The binder covered a surface of the Stenotrophomonas SPOR domain-containing protein where strands bearing two tryptophans, a methionine and a glutamate met a proline-containing loop. All structures and binding effects described here were computed, and none was measured.

Target sequence: MKASTLPVEHSFPTGTHGTTLVLMVCAGWLWAGLYASPYSATPTELSAATGRTATVRGRQLRIGAGHYSLSQKSLQAARRWLDRQGVTVRDQTLKETA

Starting minibinder, 81 residues: SNEGLSPLEIRTNYALRKLAEMSDEAKQELLDLVVELRRAKGDKAEQKRIIEKLNAVVRKQGHLPAIKPILIAKLSAILDQ

Predicted structure:
């Protein structure tokens, strides 16, 4: 296995409930989970997108079936991280992208 | 305590412990599915189908929602040896 196939992850505060969104790229897939803290071993929710795509609408990030509301600061940080991983981010927030 | 470990290390240690708890039959099934997943590179529909089978094996051994990406990475590393 090449080093580029190892899991990479990053944590983003969700801002409203003390929960943490963890994004992980592994095996060409994008995974997302909600965790009680960045150091929790297990998530309360886990979702996956086939391929490396994510969707943004307003302050909501969608990954597969998962929908995650983030502060604007966390969303921008997540978008930057996703870009670094080569994830395609589709922005469906018409007022923000028009 | 997991203090002094990165978040990824904590999740990895948990996933490895759960893998070690699985039956030999379940471990072999997961390994076979990872082989299929690697062969399906570039085929999104086939990858989705294989991931759903992998989900079923993981669920049968207990609910392990966080371990799938790490299991895939670790089993792939074994296959590369």
């Amino acid at each position: 296995m090449k080093a580029s196939t190892l899991p990479v992850e990053h944590s983003f505060p969700t801002g409203t409930h003390g929960t943490t969104l963890v994004l992980m790229v592994c095996a060409g897939w994008l995974w997302a989970g909600l965790y009680a803290s960045p150091y929790s071993a297990t998530p309360t929710e886990l979702s996956a997108a086939t391929g490396r795509t994510a969707t943004v609408r307003g302050r909501q990030l969608r990954i597969g079936a998962g929908h995650y509301s983030l502060s604007q600061k966390s969303l921008q940080a997540a978008r930057r991280w996703l870009d670094r991983q080569g994830v395609t981010v589709r922005d469906q927030t018409l007022k923000e992208t028009a | 305590s997991n203090e002094g470990l990165s978040p990824l290390e904590i999740r990895t240690n948990y996933a490895l412990r759960k893998l070690a708890e699985m039956s030999d039959e379940a471990k072999q099934e997961l390994l076979d599915l990872v082989v299929e997943l690697r062969r399906a590179k570039g085929d999104k529909a086939e990858q989705k189908r294989i991931i759903e089978k992998l989900n079923a094996v993981v669920r049968k051994q207990g609910h392990l929602p966080a371990i799938k990406p790490i299991l895939i990475a670790k089993l792939s590393a074994i296959l590369d040896q």

Binder helix 1 lay against target E9 and the loop around Y39 and A41. Helix 3 met target W29, while helix 4 covered target M24, C26 and W31. Each variant was made from the current lead, initially the starting design, and compared with it.

The first variant combined K44Y, A66H, I70M and L71I. Binder K44 had grazed target T50, A66 had rested on target P43, I70 had brushed target P7 and M24, and L71 had made no lasting contact. Predicted binding was much stronger, and this became the current lead. Y44 lay against target W29 and R52, H66 covered target T42 and P43, and M70 settled on target M24, while I71 stayed out of contact. Binder Q47 also gained a hydrogen bond to target W29. Fuller packing probably helped, although no single mutation could be credited.

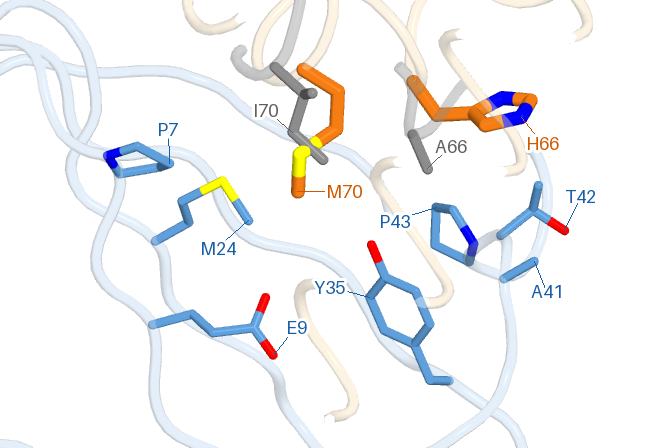
A66H and I70M near target M24, T42 and P43, with old side chains gray, new ones orange and target residues blue. Dashes in these pictures mark polar contacts in a single prediction; only those that persist from model to model count as bonds in the text.

P7L and Q47V altered a proline that lay against target P38 and Y39 and the glutamine bonded to target W29. The pair was far inferior by the score. The binder shifted, L7 only skimmed target P38, and binder I10 lost its hold on target Y39 and A41. V47 still touched the tryptophan, but a valine side chain cannot form hydrogen bonds. Either end of the interface may have been loosened.

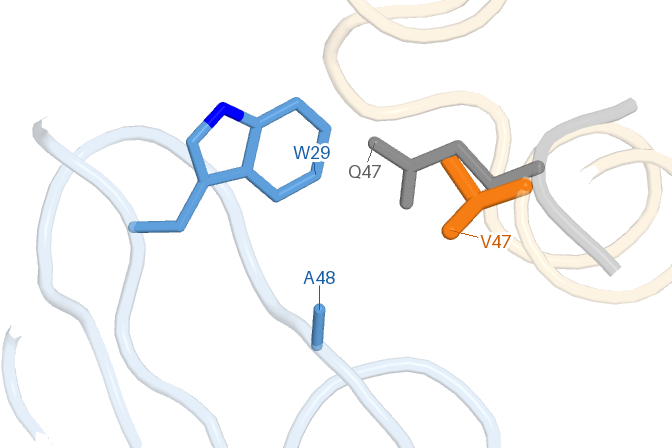
Q47V beside target W29 and A48, with the old binder laid onto the new pose.

L37F came with K48G. Binder L37 had scarcely reached target A27, and K48 had leaned on target W29. The predicted effect was strongly positive, and both mutations joined the current lead. F37 packed against target A27 and W29, G48 kept only a faint contact, and binder H66 gained a hydrogen bond to the backbone of target A41. The phenyl ring plausibly buried more of the tryptophan, and removing the lysine may have given it room.

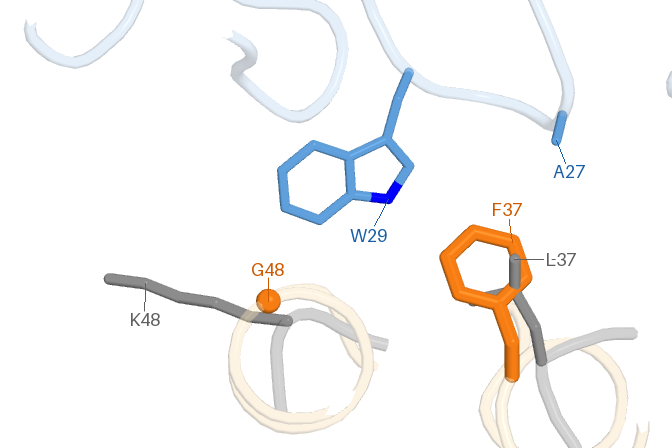
L37F and K48G beside target A27 and W29.

Another variant carried L8A, Y44R, I51L and M70T. On the target, L8 had contacted P7 and E9; Y44 had contacted G28, W29 and G51; I51 had spanned both tryptophans; and M70 had covered M24. These mutations were expected to hurt badly. No reliable pose emerged, so the new contacts were unknown, but losing nonpolar surface at several sites was a likely cause.

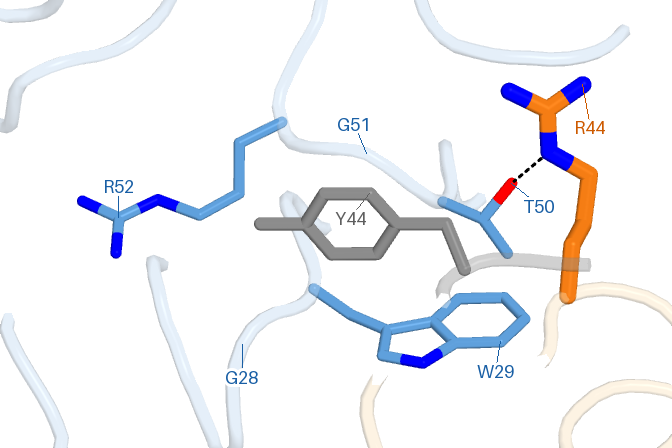
Y44R with target G28, W29, G51 and R52.

L5V and P69V changed a loop leucine at the fringe of target Y39 and a proline seated on target M24, C26 and W31. Predicted binding was much weaker. V5 remained peripheral, whereas V69 no longer reached target M24, and binder H66 lost its hydrogen bond. This suggested that the compact proline ring fitted the strands better than a branched valine.

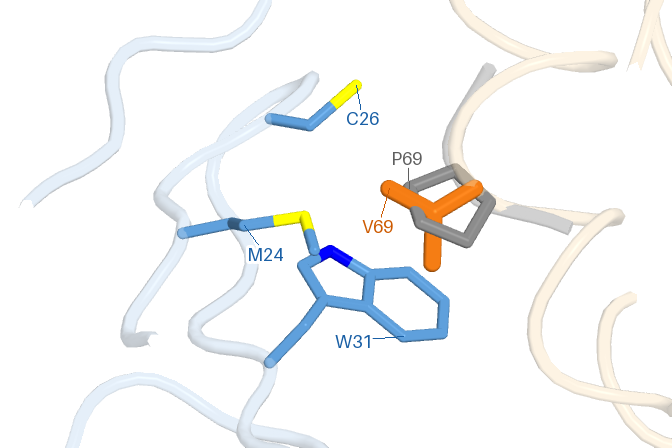
P69V against target M24, C26 and W31.

R11Y and Y14W both fell in helix 1. Binder R11 had formed a salt bridge with target E9, hydrogen bonded to the target backbone at P38 and S40, and lain along target V22, Y35 and A41. Y14 had covered target A41 and T42. The pair was predicted to be very harmful, and the binder could not be placed with confidence. Tyrosine lacks arginine's charge and multiple hydrogen bond donors, which probably mattered, though the bulkier tryptophan may have contributed.

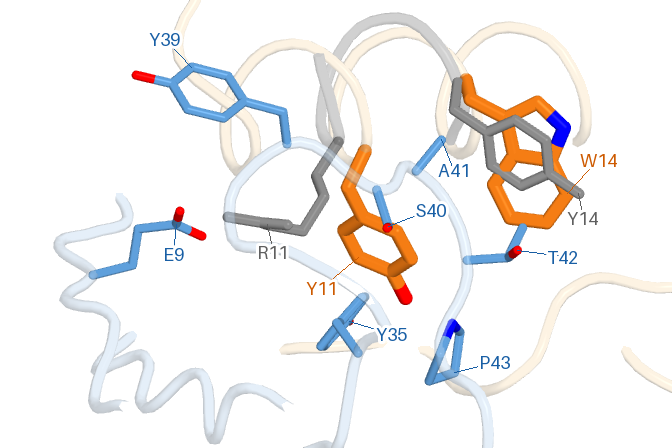
R11Y and Y14W near target E9, A41 and T42, with the variant laid onto the earlier pose.

R11F and P69L replaced that same arginine and the proline on target M24, C26 and W31. By the score, this variant was far inferior, and its pose was uncertain. Phenylalanine could not pair with target E9, and leucine may have been too large for the proline's site.

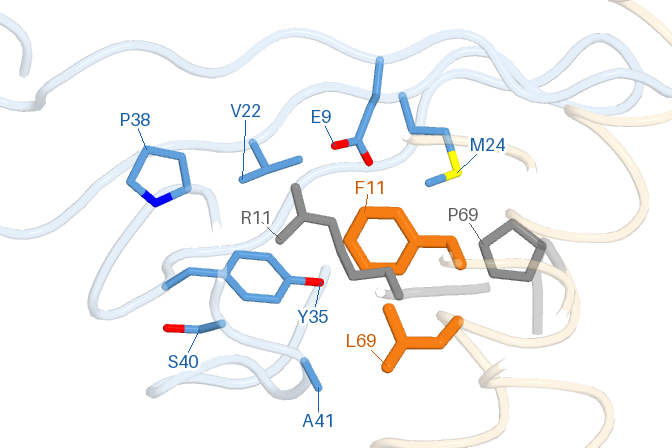
R11F and P69L overlaid on the earlier pose, near target E9, M24 and Y35.

R38A and D80T removed two charges. Binder R38 had no persistent target partner, and D80 had only brushed target K2. The predicted effect was strongly negative, with no dependable pose. The interface contacts did not explain this result.

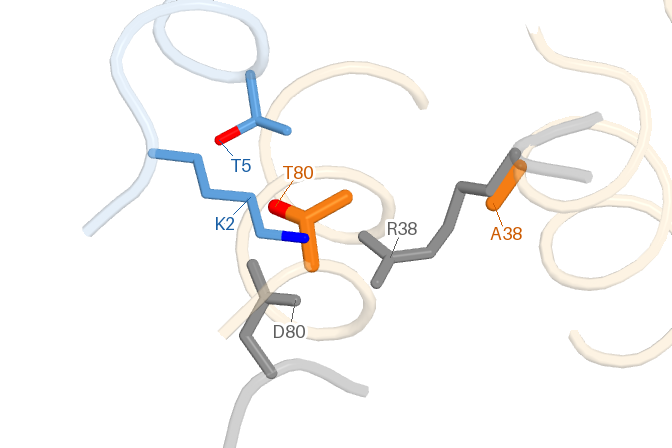
D80T and R38A overlaid on the earlier pose, with target K2 and T5.

P7V and I72V changed the binder's contacts with target P38 and Y39 and with target W31, respectively. Predicted binding was far weaker, and no clear arrangement of the complex was found. Proline often suits the start of a helix and stacks well on tyrosine, so its loss may have mattered, as may the shorter reach of V72.

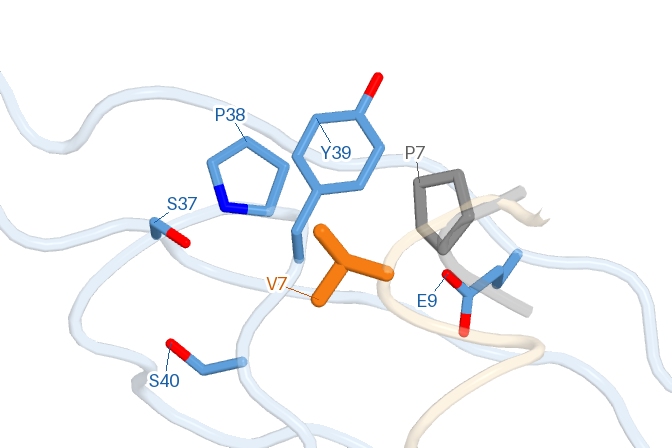
P7V overlaid on the earlier pose, beside target P38 and Y39.

Y44Q, G48V, L64T and P69V were made together. Binder Y44 and, marginally, G48 had touched target W29, L64 had grazed target T42 and P43, and P69 had occupied its site on the strands. The combination was expected to hurt greatly. It gave no trustworthy pose, leaving the cause open, though it shared P69V with an earlier unfavorable variant.

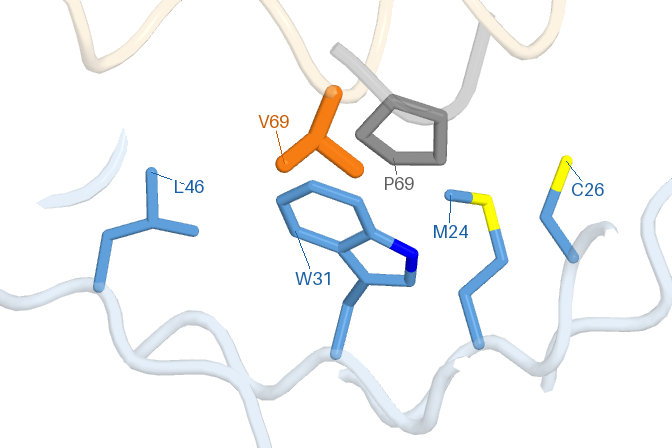
P69V with target M24, C26, W31 and L46.

Q47V returned alongside R59V. Binder Q47 had hydrogen bonded to target W29, while R59 had made a glancing contact with target L46. The result was far inferior by the score. V47 kept the packing without the hydrogen bond, and V59 made no stable contact. Both variants with valine at position 47 thus pointed to a need for a polar partner for the tryptophan, although neither isolated it.

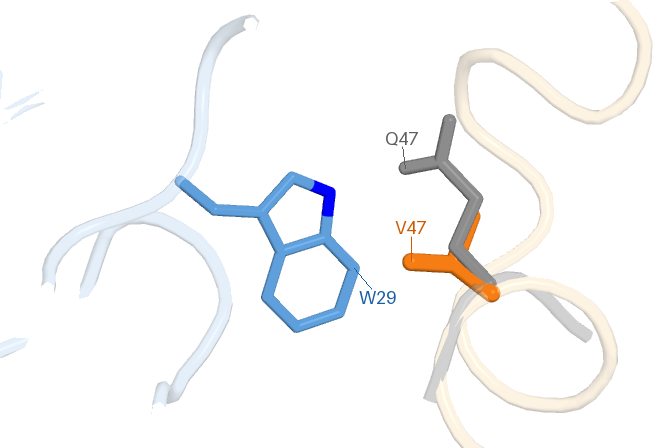
Q47V beside target W29.

P7V, R11S, Y44D and Q47M altered two binder residues on the target loop around P38 and two on target W29. They were predicted to be severely harmful, and the binder's position was left unresolved. Serine could not reproduce the salt bridge to target E9, while aspartate and methionine were probably poor substitutes for a ring and an amide.

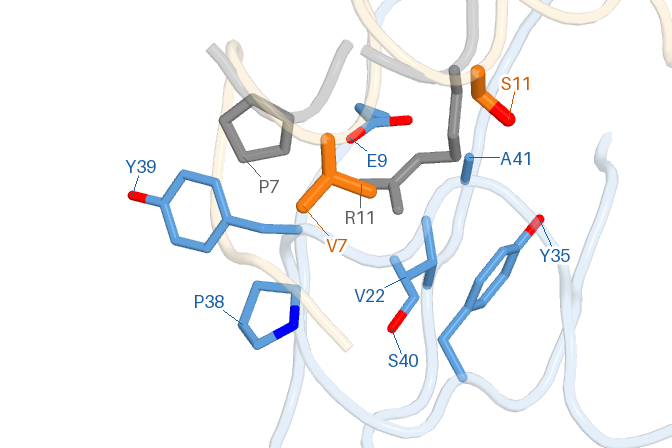
R11S and P7V overlaid on the earlier pose, near target E9, P38 and Y39.

K68V and M70I lay in helix 4, where the lysine had rested on target W31 and the methionine on target M24. Predicted binding was stronger, and this variant became the current lead. V68 kept the tryptophan contact, and I70 reached target P7 as well as M24. Binder L64 settled against target P43 and E45, although Y44 left target W29 and G51. Compact nonpolar side chains plausibly suited this patch. Since isoleucine had also been the starting residue at position 70, the first variant's gain may have owed little to methionine.

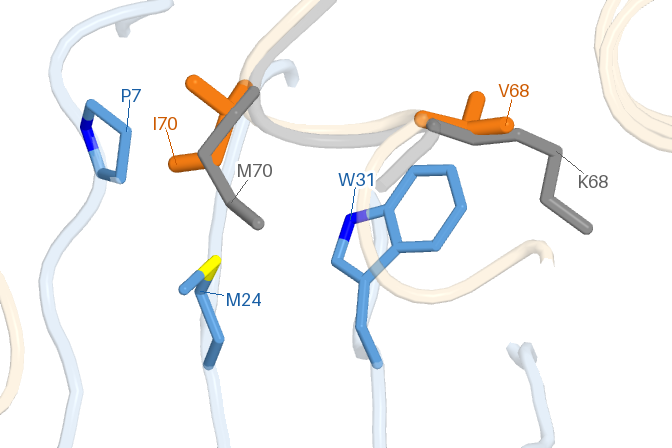
M70I and K68V with target P7, M24 and W31.

L8A and Y14R replaced a leucine on target P7 and E9 and a tyrosine on target A41 and T42. The predicted effect was negative. Of those target partners, A8 kept only E9 and R14 only A41, and binder I10 lost target A41. A new hydrogen bond from binder K18 to target T42 apparently did not make up for the thinner packing.

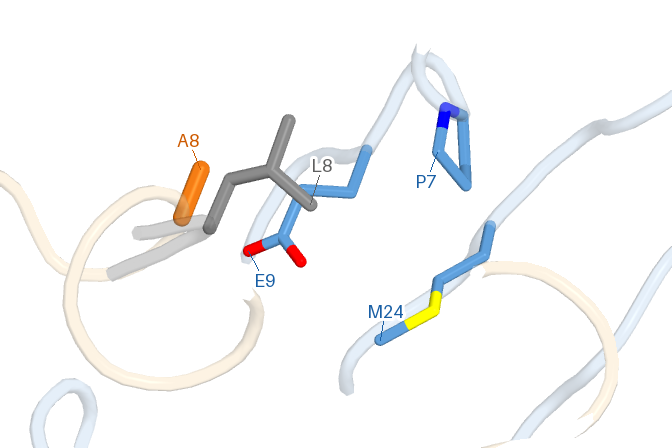
L8A near target P7, E9 and M24.

L5Y and Q47Y put tyrosines in place of the leucine bordering target Y39 and the glutamine bonded to target W29. This pair was expected to hurt considerably. Y5 stayed at the margin, while Y47 met target A27 instead of W29. Binder F37 and I72 also lost their tryptophan contacts, suggesting that the large ring at position 47 disturbed the surrounding fit.

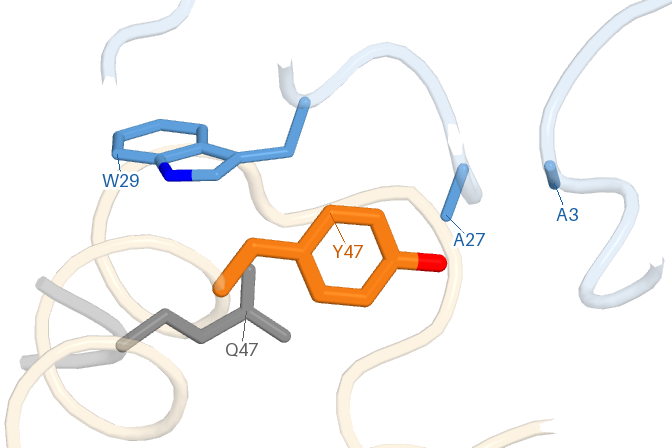
Q47Y near target A27 and W29.

A further variant combined I10V, R11I, I72M and A73L. Binder I10 had touched target Y39 and A41, R11 had linked target E9 to the loop, I72 had met target W31, and A73 had faced target P7. Predicted binding was much weaker, and no credible pose remained. Every replacement of R11 had ended this way, always in company with other mutations. Here, crowding by L73 was another possible cause.

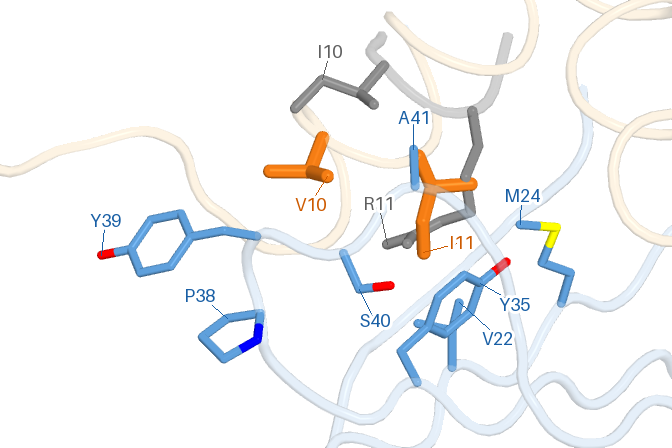
R11I and I10V near target V22, Y35, Y39 and A41.

L8H, H66T, P69Q and I70S changed the histidine bonded to target A41 and three nonpolar residues that together covered target P7, E9, M24, C26 and W31. The set was predicted to be highly harmful, and its placement was uncertain. Burying polar groups without partners costs their interactions with water, which may explain the result on this largely hydrophobic patch.

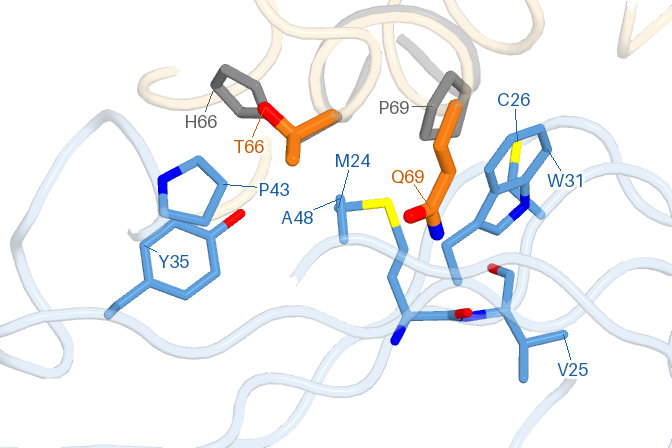
P69Q and H66T overlaid on the earlier pose, near target M24, C26, W31 and P43.

L8Y was paired with H66N. Binder L8 had contacted target P7 and E9, and H66 had covered target T42 and P43 while bonding to the A41 backbone. The variant was inferior by the score. Y8 kept both packing partners but traded a hydrogen bond with target E9 for one to the target P7 backbone. N66 bonded to target Y35 but lost A41 and T42, and binder L64 lost target E45. The new hydrogen bonds seemed not to repay the contacts given up.

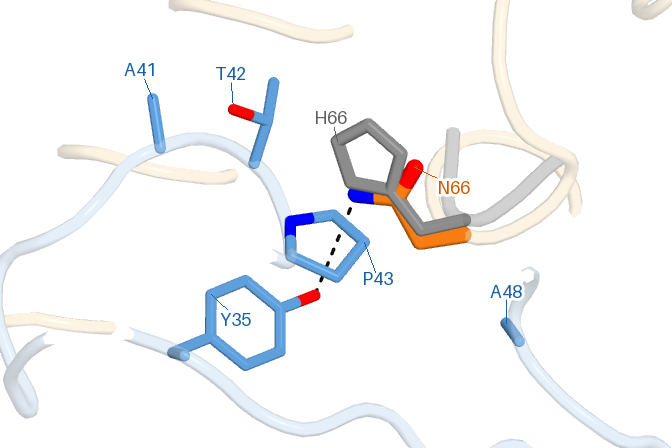
H66N with target Y35, A41, T42 and P43.

The best design overall carried L37F, K44Y, K48G, A66H, K68V and L71I, with position 70 back at isoleucine. Its predicted binding was much stronger than that of the start, and its interface was modelled with confidence.

Final sequence: SNEGLSPLEIRTNYALRKLAEMSDEAKQELLDLVVEFRRAKGDYAEQGRIIEKLNAVVRKQGHLPHIVPIIIAKLSAILDQ

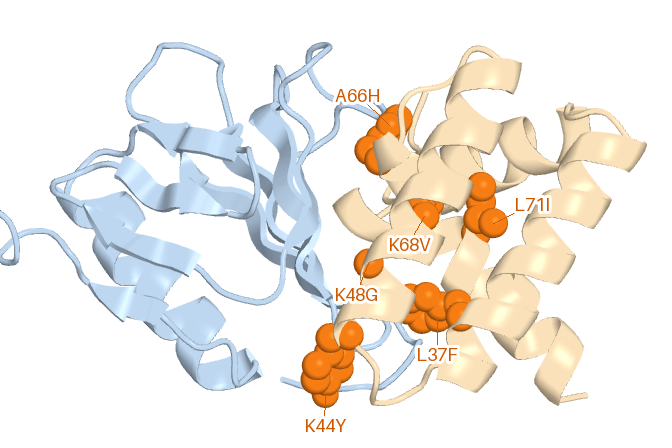
The final complex, with the target pale blue, the binder pale orange and side chains that differ from the start as orange spheres.

Because mutations always came in groups, the preferences at single positions remained inferences. In binder helix 1, the predictions favored arginine at 11 to engage target E9 and the loop backbone, surrounded by proline at 7, aliphatic side chains at 8 and 10, and tyrosine at 14. Around target W29, they favored a binder with aromatic rings at 37 and 44, a hydrogen bonding glutamine at 47, glycine at 48 and isoleucine at 51. In helix 4, they favored histidine at 66 against the target loop, and the compact nonpolar set V68, P69, I70, I72 and A73 over target P7, M24, C26 and W31. They argued against replacing binder P7, R11, Q47 or P69, trimming the hydrophobic contacts or making them polar, and assuming that peripheral charges such as binder R38 and D80 were free to change.